# A nanobody against a YbgC/YbaW family thioester hydrolase

The surface this nanobody covers is a helical face and the loops beside it, where exposed aromatic side chains lie among polar and charged groups. It belongs to a YbgC/YbaW family acyl-CoA thioester hydrolase from Bacteroidota. All structures and outcomes here are computed, and none has been measured.

Target sequence: MDALGHVNNVIYIDYFQIGRGYYMNQASKTWDWFKHMFVIANISCNYVKEIKLDVKHPRIGVRISKMGGKSFEIEYAIVSEGENRDLILHAIGTSTQVMIDIKEKKTIEIPTWLREEVSGYEPSL

Starting nanobody: QLQLVESGGGLVQAGGSMRLSCAASRNLILFVVGWHRQAPGKQRELVAKIVDEFGSEADSVKGRFTISRDNTKNTVYLQMNSLKVEDTAVYYCAAFDLRTQPEYWGQGTQVTVSS

Backbone model:
């Protein structure tokens, strides 16, 4: 919380981290955080509107927006509900995840099973 | 610097129920927590995973096992119902730090289901 009573920028990134965790668990039942690995090559957050002190449980939207050969991109949006039931956009962001073999720490192609499970979860890809 | 301690295992008759607990040395809000199991001669397999309040269970135990958490106690639970002999295994709690990416494992708790 900053001096103006707004959620600071670190909290937005924390929302992205939690949202990514949830998304991967839902998009791929086979995905195992202790067996499969990626590193985050970049993450960005564009702050659109402050989250005021009393906003509870802002919602995080997360989706894989692009599947490359060894990497995939995720898009994020932090929203809340306004007084007129309109959605208020607070932040948008992206991240690029690069697949890694967990034992050898070397980049690998996205496994076929992950492509298939994500495609089933995100048919518009 | 995260310690995980499993408890609640033991001997149970087939058809019975058991709840495993995974107590953490600190807050798990920014972690994915999973329960894994390893039966003798088999590879360790993921049984259930949870982030925030949203859990999911592997197909092999869906409808019988439920993962949950109590953040006020830094504890994650695995409720196991309708136990079968094939559920016999050592059950491990594990946590993956979503910010820094280290993983942490408990030492495991034995669950034995007798016919």
């Amino acid at each position: 919380m900053d001096a103006l009573g707004h959620v600071n920028n670190v909290i937005y990134i924390d929302y992205f981290q939690i949202g990514r965790g949830y998304y991967m668990n839902q998009a791929s039942k086979t995905w195992d955080w202790f067996k499969h690995m990626f590193v985050i090559a970049n993450i960005s957050c564009n702050y659109v509107k402050e989250i005021k002190l009393d906003v509870k449980h802002p919602r995080i939207g997360v989706r894989i927006s692009k599947m490359g050969g060894k990497s995939f991109e995720i898009e994020y949006a932090i929203v809340s509900e306004g007084e007129n039931r309109d959605l208020i956009l607070h932040a948008i962001g992206t991240s690029t995840q690069v697949m890694i073999d967990i034992k050898e720490k070397k980049t690998i192609e996205i496994p076929t099973w992950l492509r298939e499970e994500v495609s089933g979860y995100e048919p518009s890809l | 610097q995260l310690q995980l301690v499993e408890s609640g295992g033991g001997l149970v008759q087939a058809g019975g129920s058991m709840r495993l607990s995974c107590a953490a040395s600190r807050n798990l809000i920014l972690f994915v927590v999973g329960w894994h199991r390893q039966a003798p001669g088999k590879q360790r397999e993921l049984v259930a995973k949870i982030v925030d309040e949203f859990g999911s269970e592997a197909d092999s135990v869906k409808g019988r096992f439920t993962i949950s958490r109590d953040n006020t106690k830094n504890t994650v639970y695995l409720q196991m119902n309708s136990l079968k002999v094939e559920d016999t295994a050592v059950y491990y709690c594990a946590a993956f730090d979503l910010r820094t990416q280290p993983e942490y494992w408990g030492q495991g708790t034995q669950v034995t289901v007798s016919s």

Numbering is sequential along each chain, and residues belong to the binder unless identified as the target's. Each design is built from and compared with the baseline, the best design so far.

## 1. K49R, F54L and R99Y

With K49R and F54L in CDR2 and R99Y in CDR3, predicted binding is reduced. In the baseline, K49 hydrogen-bonds to the backbone of target S28 and W31, F54 rests on target Y22, and R99 forms a salt bridge with target D14. The variant cannot be placed reliably, and no single swap can be blamed.

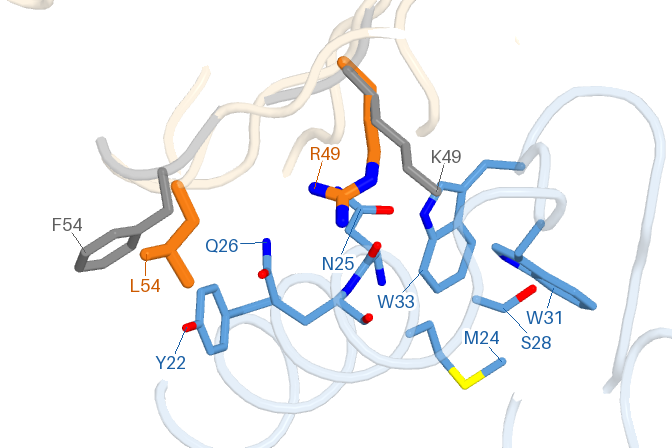
K49R and F54L overlaid on the earlier pose near target Y22, S28 and W31, with old side chains gray, new ones orange and target residues blue. Throughout, dashed lines are the polar contacts of just the one model drawn; the description keeps to bonds found in a majority of the models.

## 2. D52S

The CDR2 swap D52S is favored by the calculation and joins the baseline. Both side chains only graze target I18, so the contacts do not explain the gain.

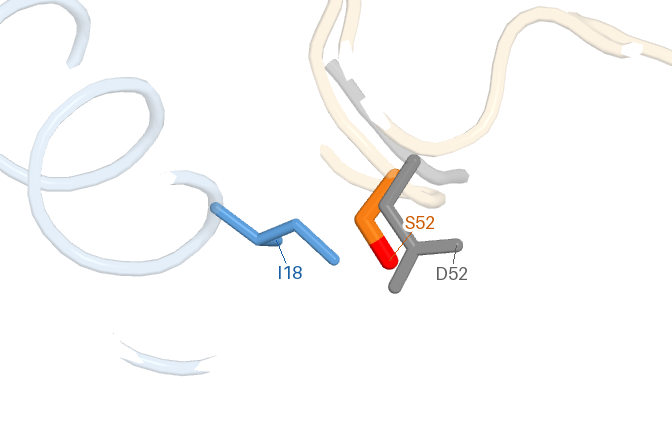
D52S beside target I18.

## 3. F96L, L98S and Q101I

Combining F96L, L98S and Q101I in CDR3 sharply reduces predicted binding, leaving no dependable pose. Previously, F96 lies against target W33 and F34, L98 against target Q17, G21 and W33, and Q101 bonds to the target backbone. Lost hydrophobic bulk is one plausible cause.

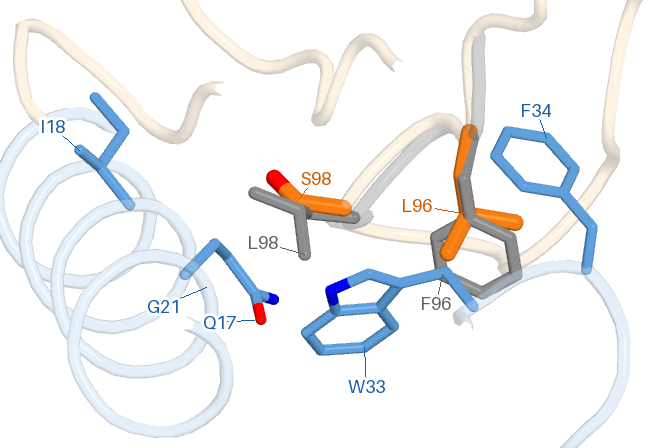
L98S and F96L overlaid on the earlier pose near target Q17, G21, W33 and F34.

## 4. R99L

R99L alone is expected to give a much weaker binder. Leucine cannot keep the salt bridge to target D14, and no convincing complex emerges, suggesting that this version of the interface depends on the charge pair.

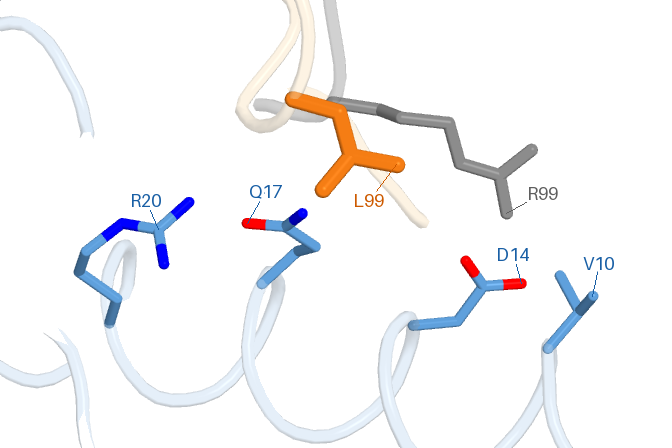
R99L overlaid on the earlier pose near target D14 and Q17.

## 5. F96E

The calculation strongly disfavors F96E and finds no reliable pose. The swap replaces the ring lying on target W33 and F34 with a carboxylate, which is probably costly to bury against aromatic side chains.

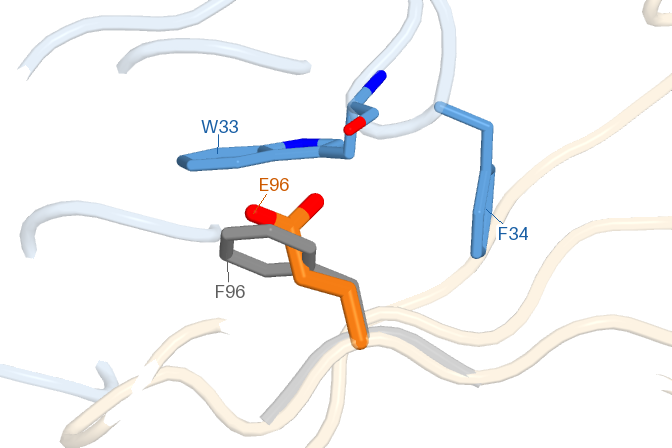
F96E overlaid on the earlier pose near target W33 and F34.

## 6. Q101G

Q101G reduces predicted binding. Glycine gives up the hydrogen bond to the backbone of target F38, and framework H36 also loses its bond to target D32. Extra flexibility in CDR3 may add to the cost.

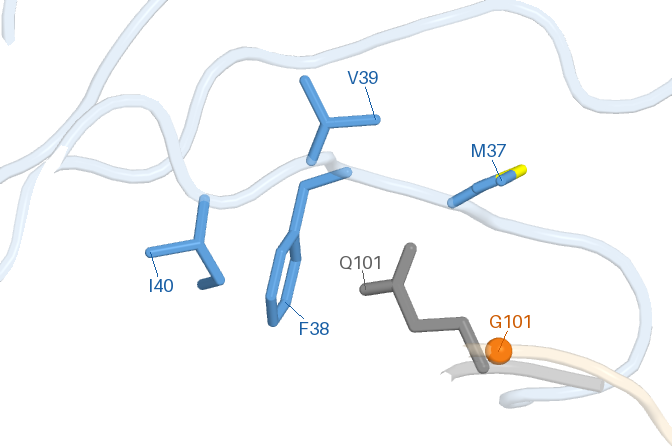
Q101G near target M37, F38 and V39.

## 7. E103R

Predicted binding improves with E103R in CDR3, and the swap is kept. Glutamate simply lies against target F34. Arginine preserves that contact, reaches target I102 and hydrogen-bonds to the backbone of target W33, so a long hydrogen-bond donor appears to suit this loop.

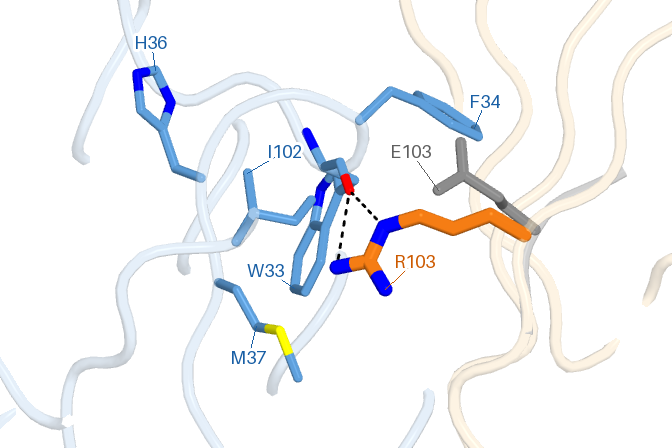
E103R with target W33, F34 and I102.

## 8. A94G, L98F and R103I

The CDR3 swaps A94G, L98F and R103I are heavily disfavored by the calculation, which yields no trustworthy pose. They remove the methyl group touching target F34, enlarge the side chain facing target G21, and sacrifice arginine's bond to target W33. Any of these could contribute.

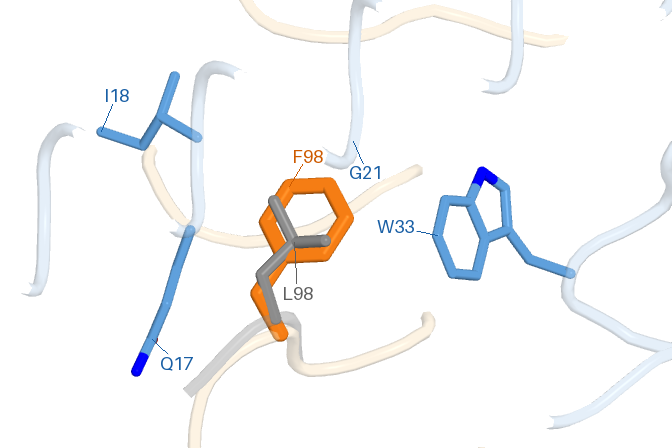
L98F near target Q17, G21 and W33.

## 9. V51L

V51L in CDR2 is expected to make a stronger binder and becomes the baseline. Valine touches target G21 and Y22, whereas the longer leucine spans target Y22 and N25. The interface seems to resettle: K49 gains a hydrogen bond to target N25 and F54 moves from target Y22 to Q26, while L30 and L98 lose packing against target D14 and Q17, respectively.

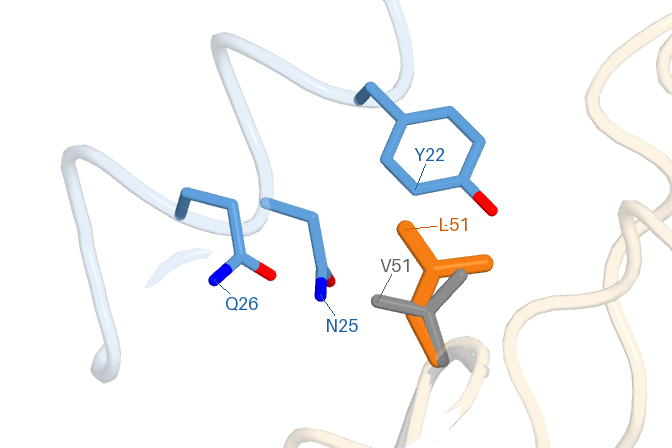
V51L near target Y22, N25 and Q26, with the old binder overlaid on the new pose.

## 10. F54N

F54N leaves predicted binding essentially unchanged and is not adopted. Asparagine stays against target Q26 and adds a hydrogen bond to it, perhaps just compensating for the lost ring.

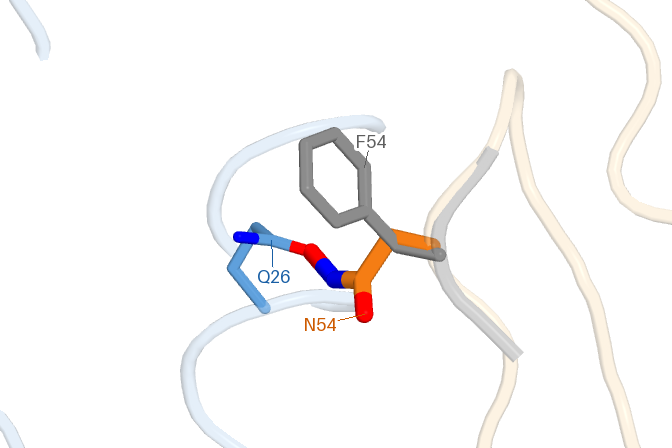
F54N beside target Q26.

## 11. L30N

The calculation favors L30N in CDR1, which is carried forward. Asparagine retains leucine's contact with target I18 and hydrogen-bonds to target Y22, apparently exploiting the polar side of that tyrosine. K49 also gains a bond to the backbone of target K29.

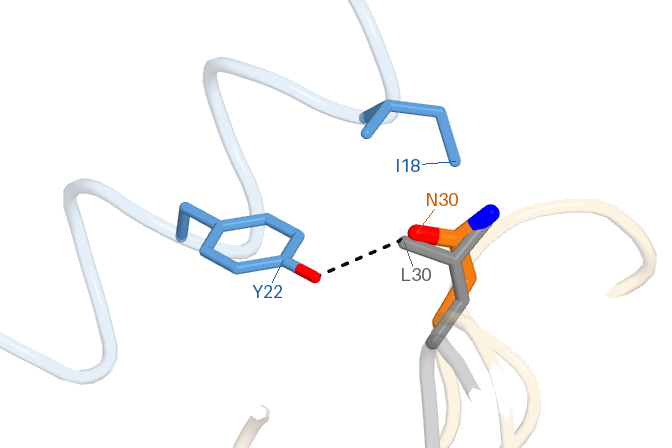
L30N with target I18 and Y22.

## 12. F31V, F54N and F96Y

Together, F31V, F54N and F96Y improve predicted binding and enter the baseline. Position 31 in CDR1 has no lasting target contact, position 54 only brushes target Q26, and Y96 preserves the packing against target W33 and F34. Elsewhere, Q101 gains a hydrogen bond to target Q17, and K49 trades a backbone partner, target K29, for target N25. No individual swap can be credited.

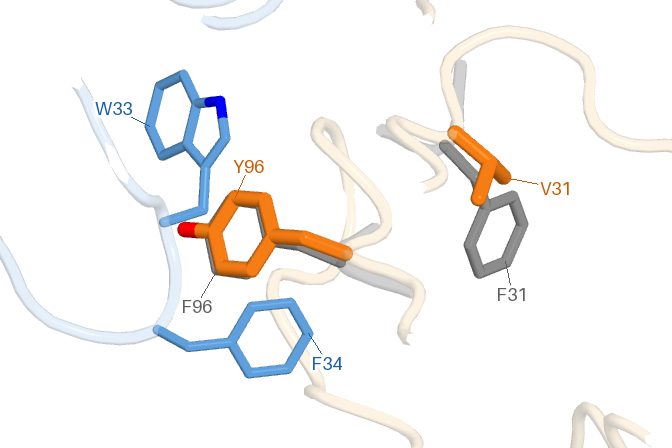
F96Y and F31V, with target W33 and F34.

## 13. R99L

On this baseline, R99L leaves predicted binding about the same and is not kept. Leucine loses the salt bridge but, like arginine, lies against target D14 and I18 and bonds through its backbone to target Q17. The contrast with design 4 suggests that the intervening swaps have made the charge dispensable.

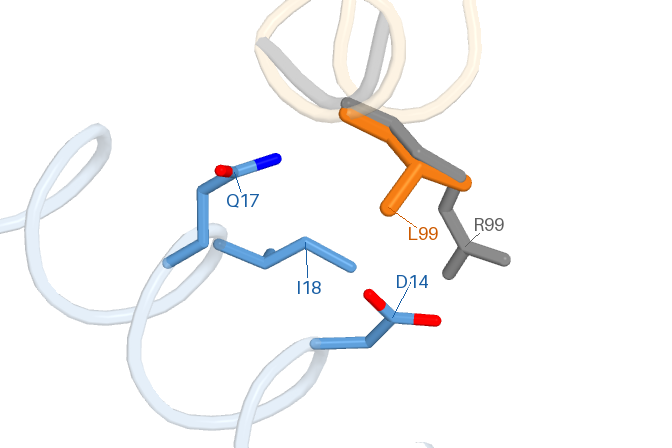
R99L with target D14, Q17 and I18.

## 14. D97E

Predicted binding falls steeply with D97E in CDR3, and the complex cannot be modelled with confidence. D97 makes no persistent target contact, so the contacts offer no explanation, though an effect on loop shape is possible.

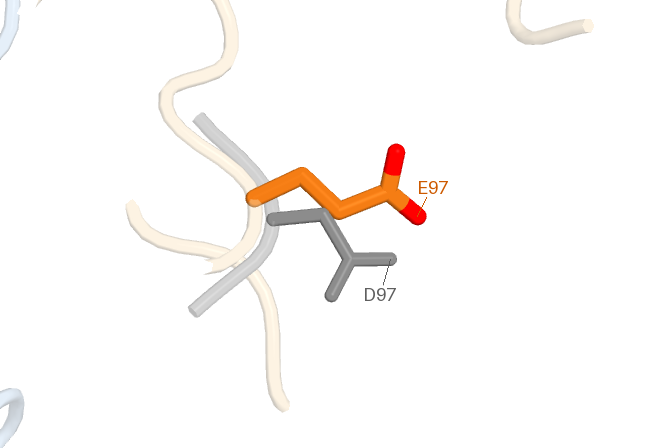
D97E overlaid on the earlier pose, with no target residue near enough to draw.

## 15. D97E, R99L and P102A

The combination of D97E, R99L and P102A is favored by the calculation and becomes the baseline. Positions 97 and 102 have no steady target contact before or after. L99 keeps the packing against target D14 and I18, and the L98 backbone gains a bond to target Q17, as it also does in design 13. Since neither D97E nor R99L helps alone, removing the proline may let CDR3 accommodate them, but P102A is not tested separately.

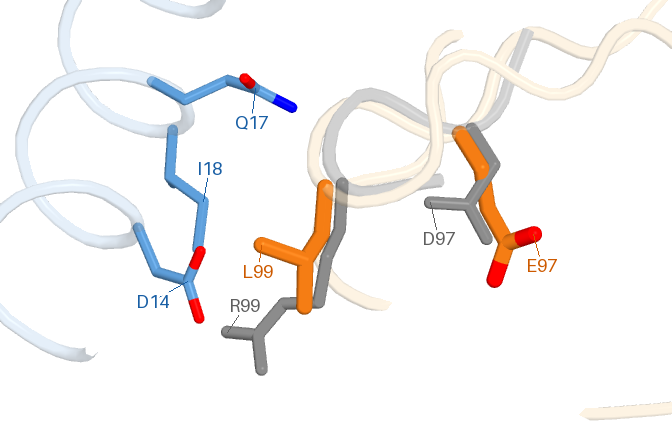
R99L and D97E, with target D14, Q17 and I18.

## 16. L51I

L51I makes little difference to predicted binding, so leucine stays. Both isomers rest against target Y22 and N25, which seem to tolerate either branching pattern.

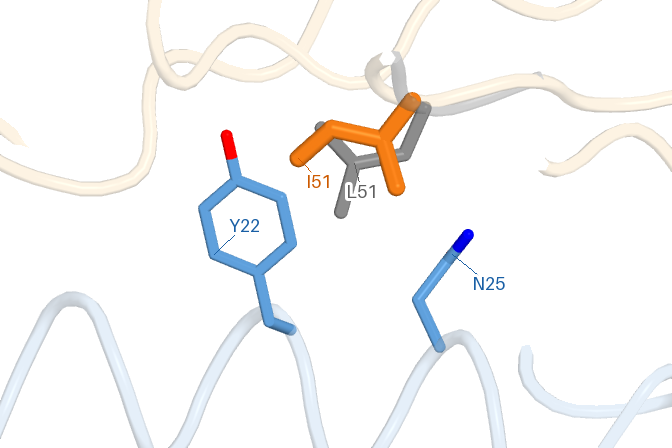
L51I beside target Y22 and N25.

## 17. K49D, Y96R and L98M

A design carrying K49D, Y96R and L98M is expected to be a far weaker binder and has no credible pose. Aspartate cannot donate lysine's hydrogen bonds to the backbone of target N25, S28 and W31. The other swaps alter the hydrophobic cover of target W33, so responsibility may be shared.

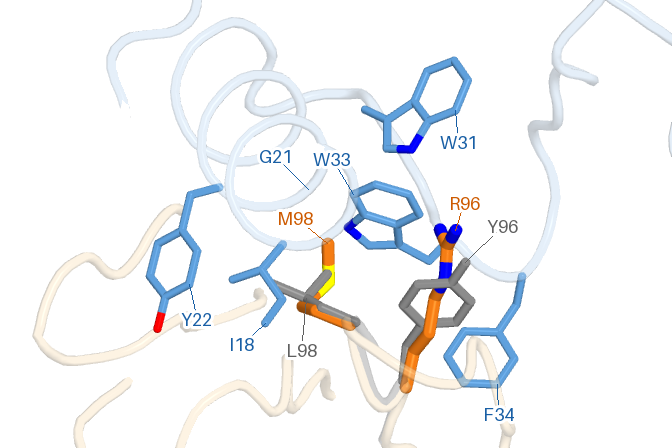
L98M and Y96R overlaid on the earlier pose near target G21, Y22, W33 and F34.

## 18. L99Y

Predicted binding is about level after L99Y, and the baseline stands. Tyrosine keeps leucine's contacts with target D14, Q17 and I18, and its added hydrogen bond to target D14 brings no evident advantage.

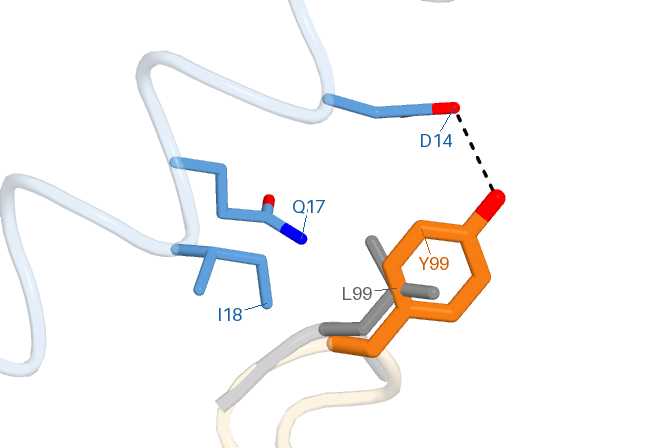
L99Y with target D14, Q17 and I18.

## 19. L51H, S52D and Y96H

L51H, S52D and Y96H are jointly disfavored by the calculation. H51 loses contact with target N25 and H96 with target F34, while position 52 remains peripheral. N54 gains a hydrogen bond to target Y22, but N30 loses its own, and L98 loses its hold on target Q17 and Y22. Poorer packing by the polar histidines is a plausible cause.

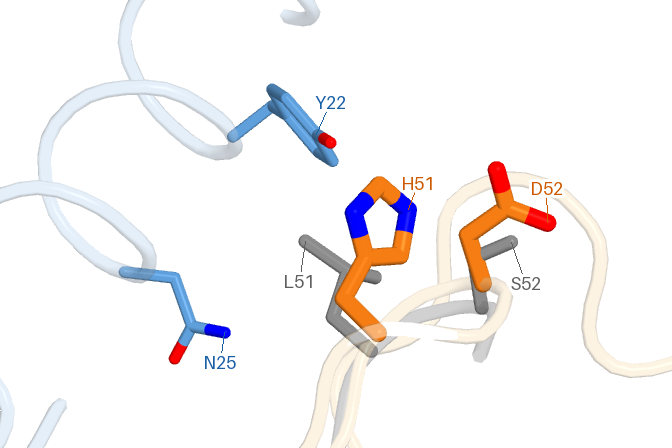
L51H and S52D near target Y22 and N25.

## What the target wants from a binder

The best design overall is design 15, with a confidently modelled interface and predicted binding far better than at the start. It carries L30N, F31V, V51L, D52S, F54N, F96Y, D97E, R99L, P102A and E103R.

Final sequence: QLQLVESGGGLVQAGGSMRLSCAASRNLINVVVGWHRQAPGKQRELVAKILSENGSEADSVKGRFTISRDNTKNTVYLQMNSLKVEDTAVYYCAAYELLTQARYWGQGTQVTVSS

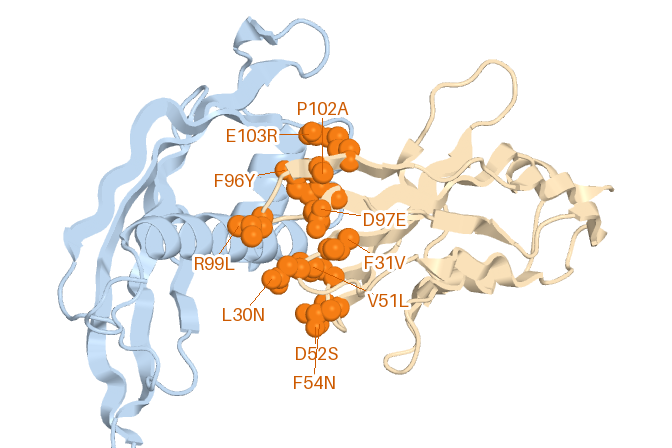
The final complex, with the target pale blue, the binder pale orange and side chains that differ from the start as orange spheres.

The predictions favor a binder that covers target W33 and F34 with phenylalanine or tyrosine at 96, supported by V32, A94, L98 and framework H36 and W105. Around this patch they favor the long donors K49 and R103, which reach the target backbone.

Along the helix, they prefer leucine or isoleucine at 51 against target Y22 and N25, and asparagine at 30 to bond with target Y22. Position 99 accepts arginine, leucine or tyrosine in the later designs, although an early baseline appears to need its salt bridge.

The calculations argue against a carboxylate at 96, glycine at 101, and combined swaps that disturb K49 or L98. Even a conservative change in CDR3 without target contacts, such as D97E, is best judged together with the rest of its loop.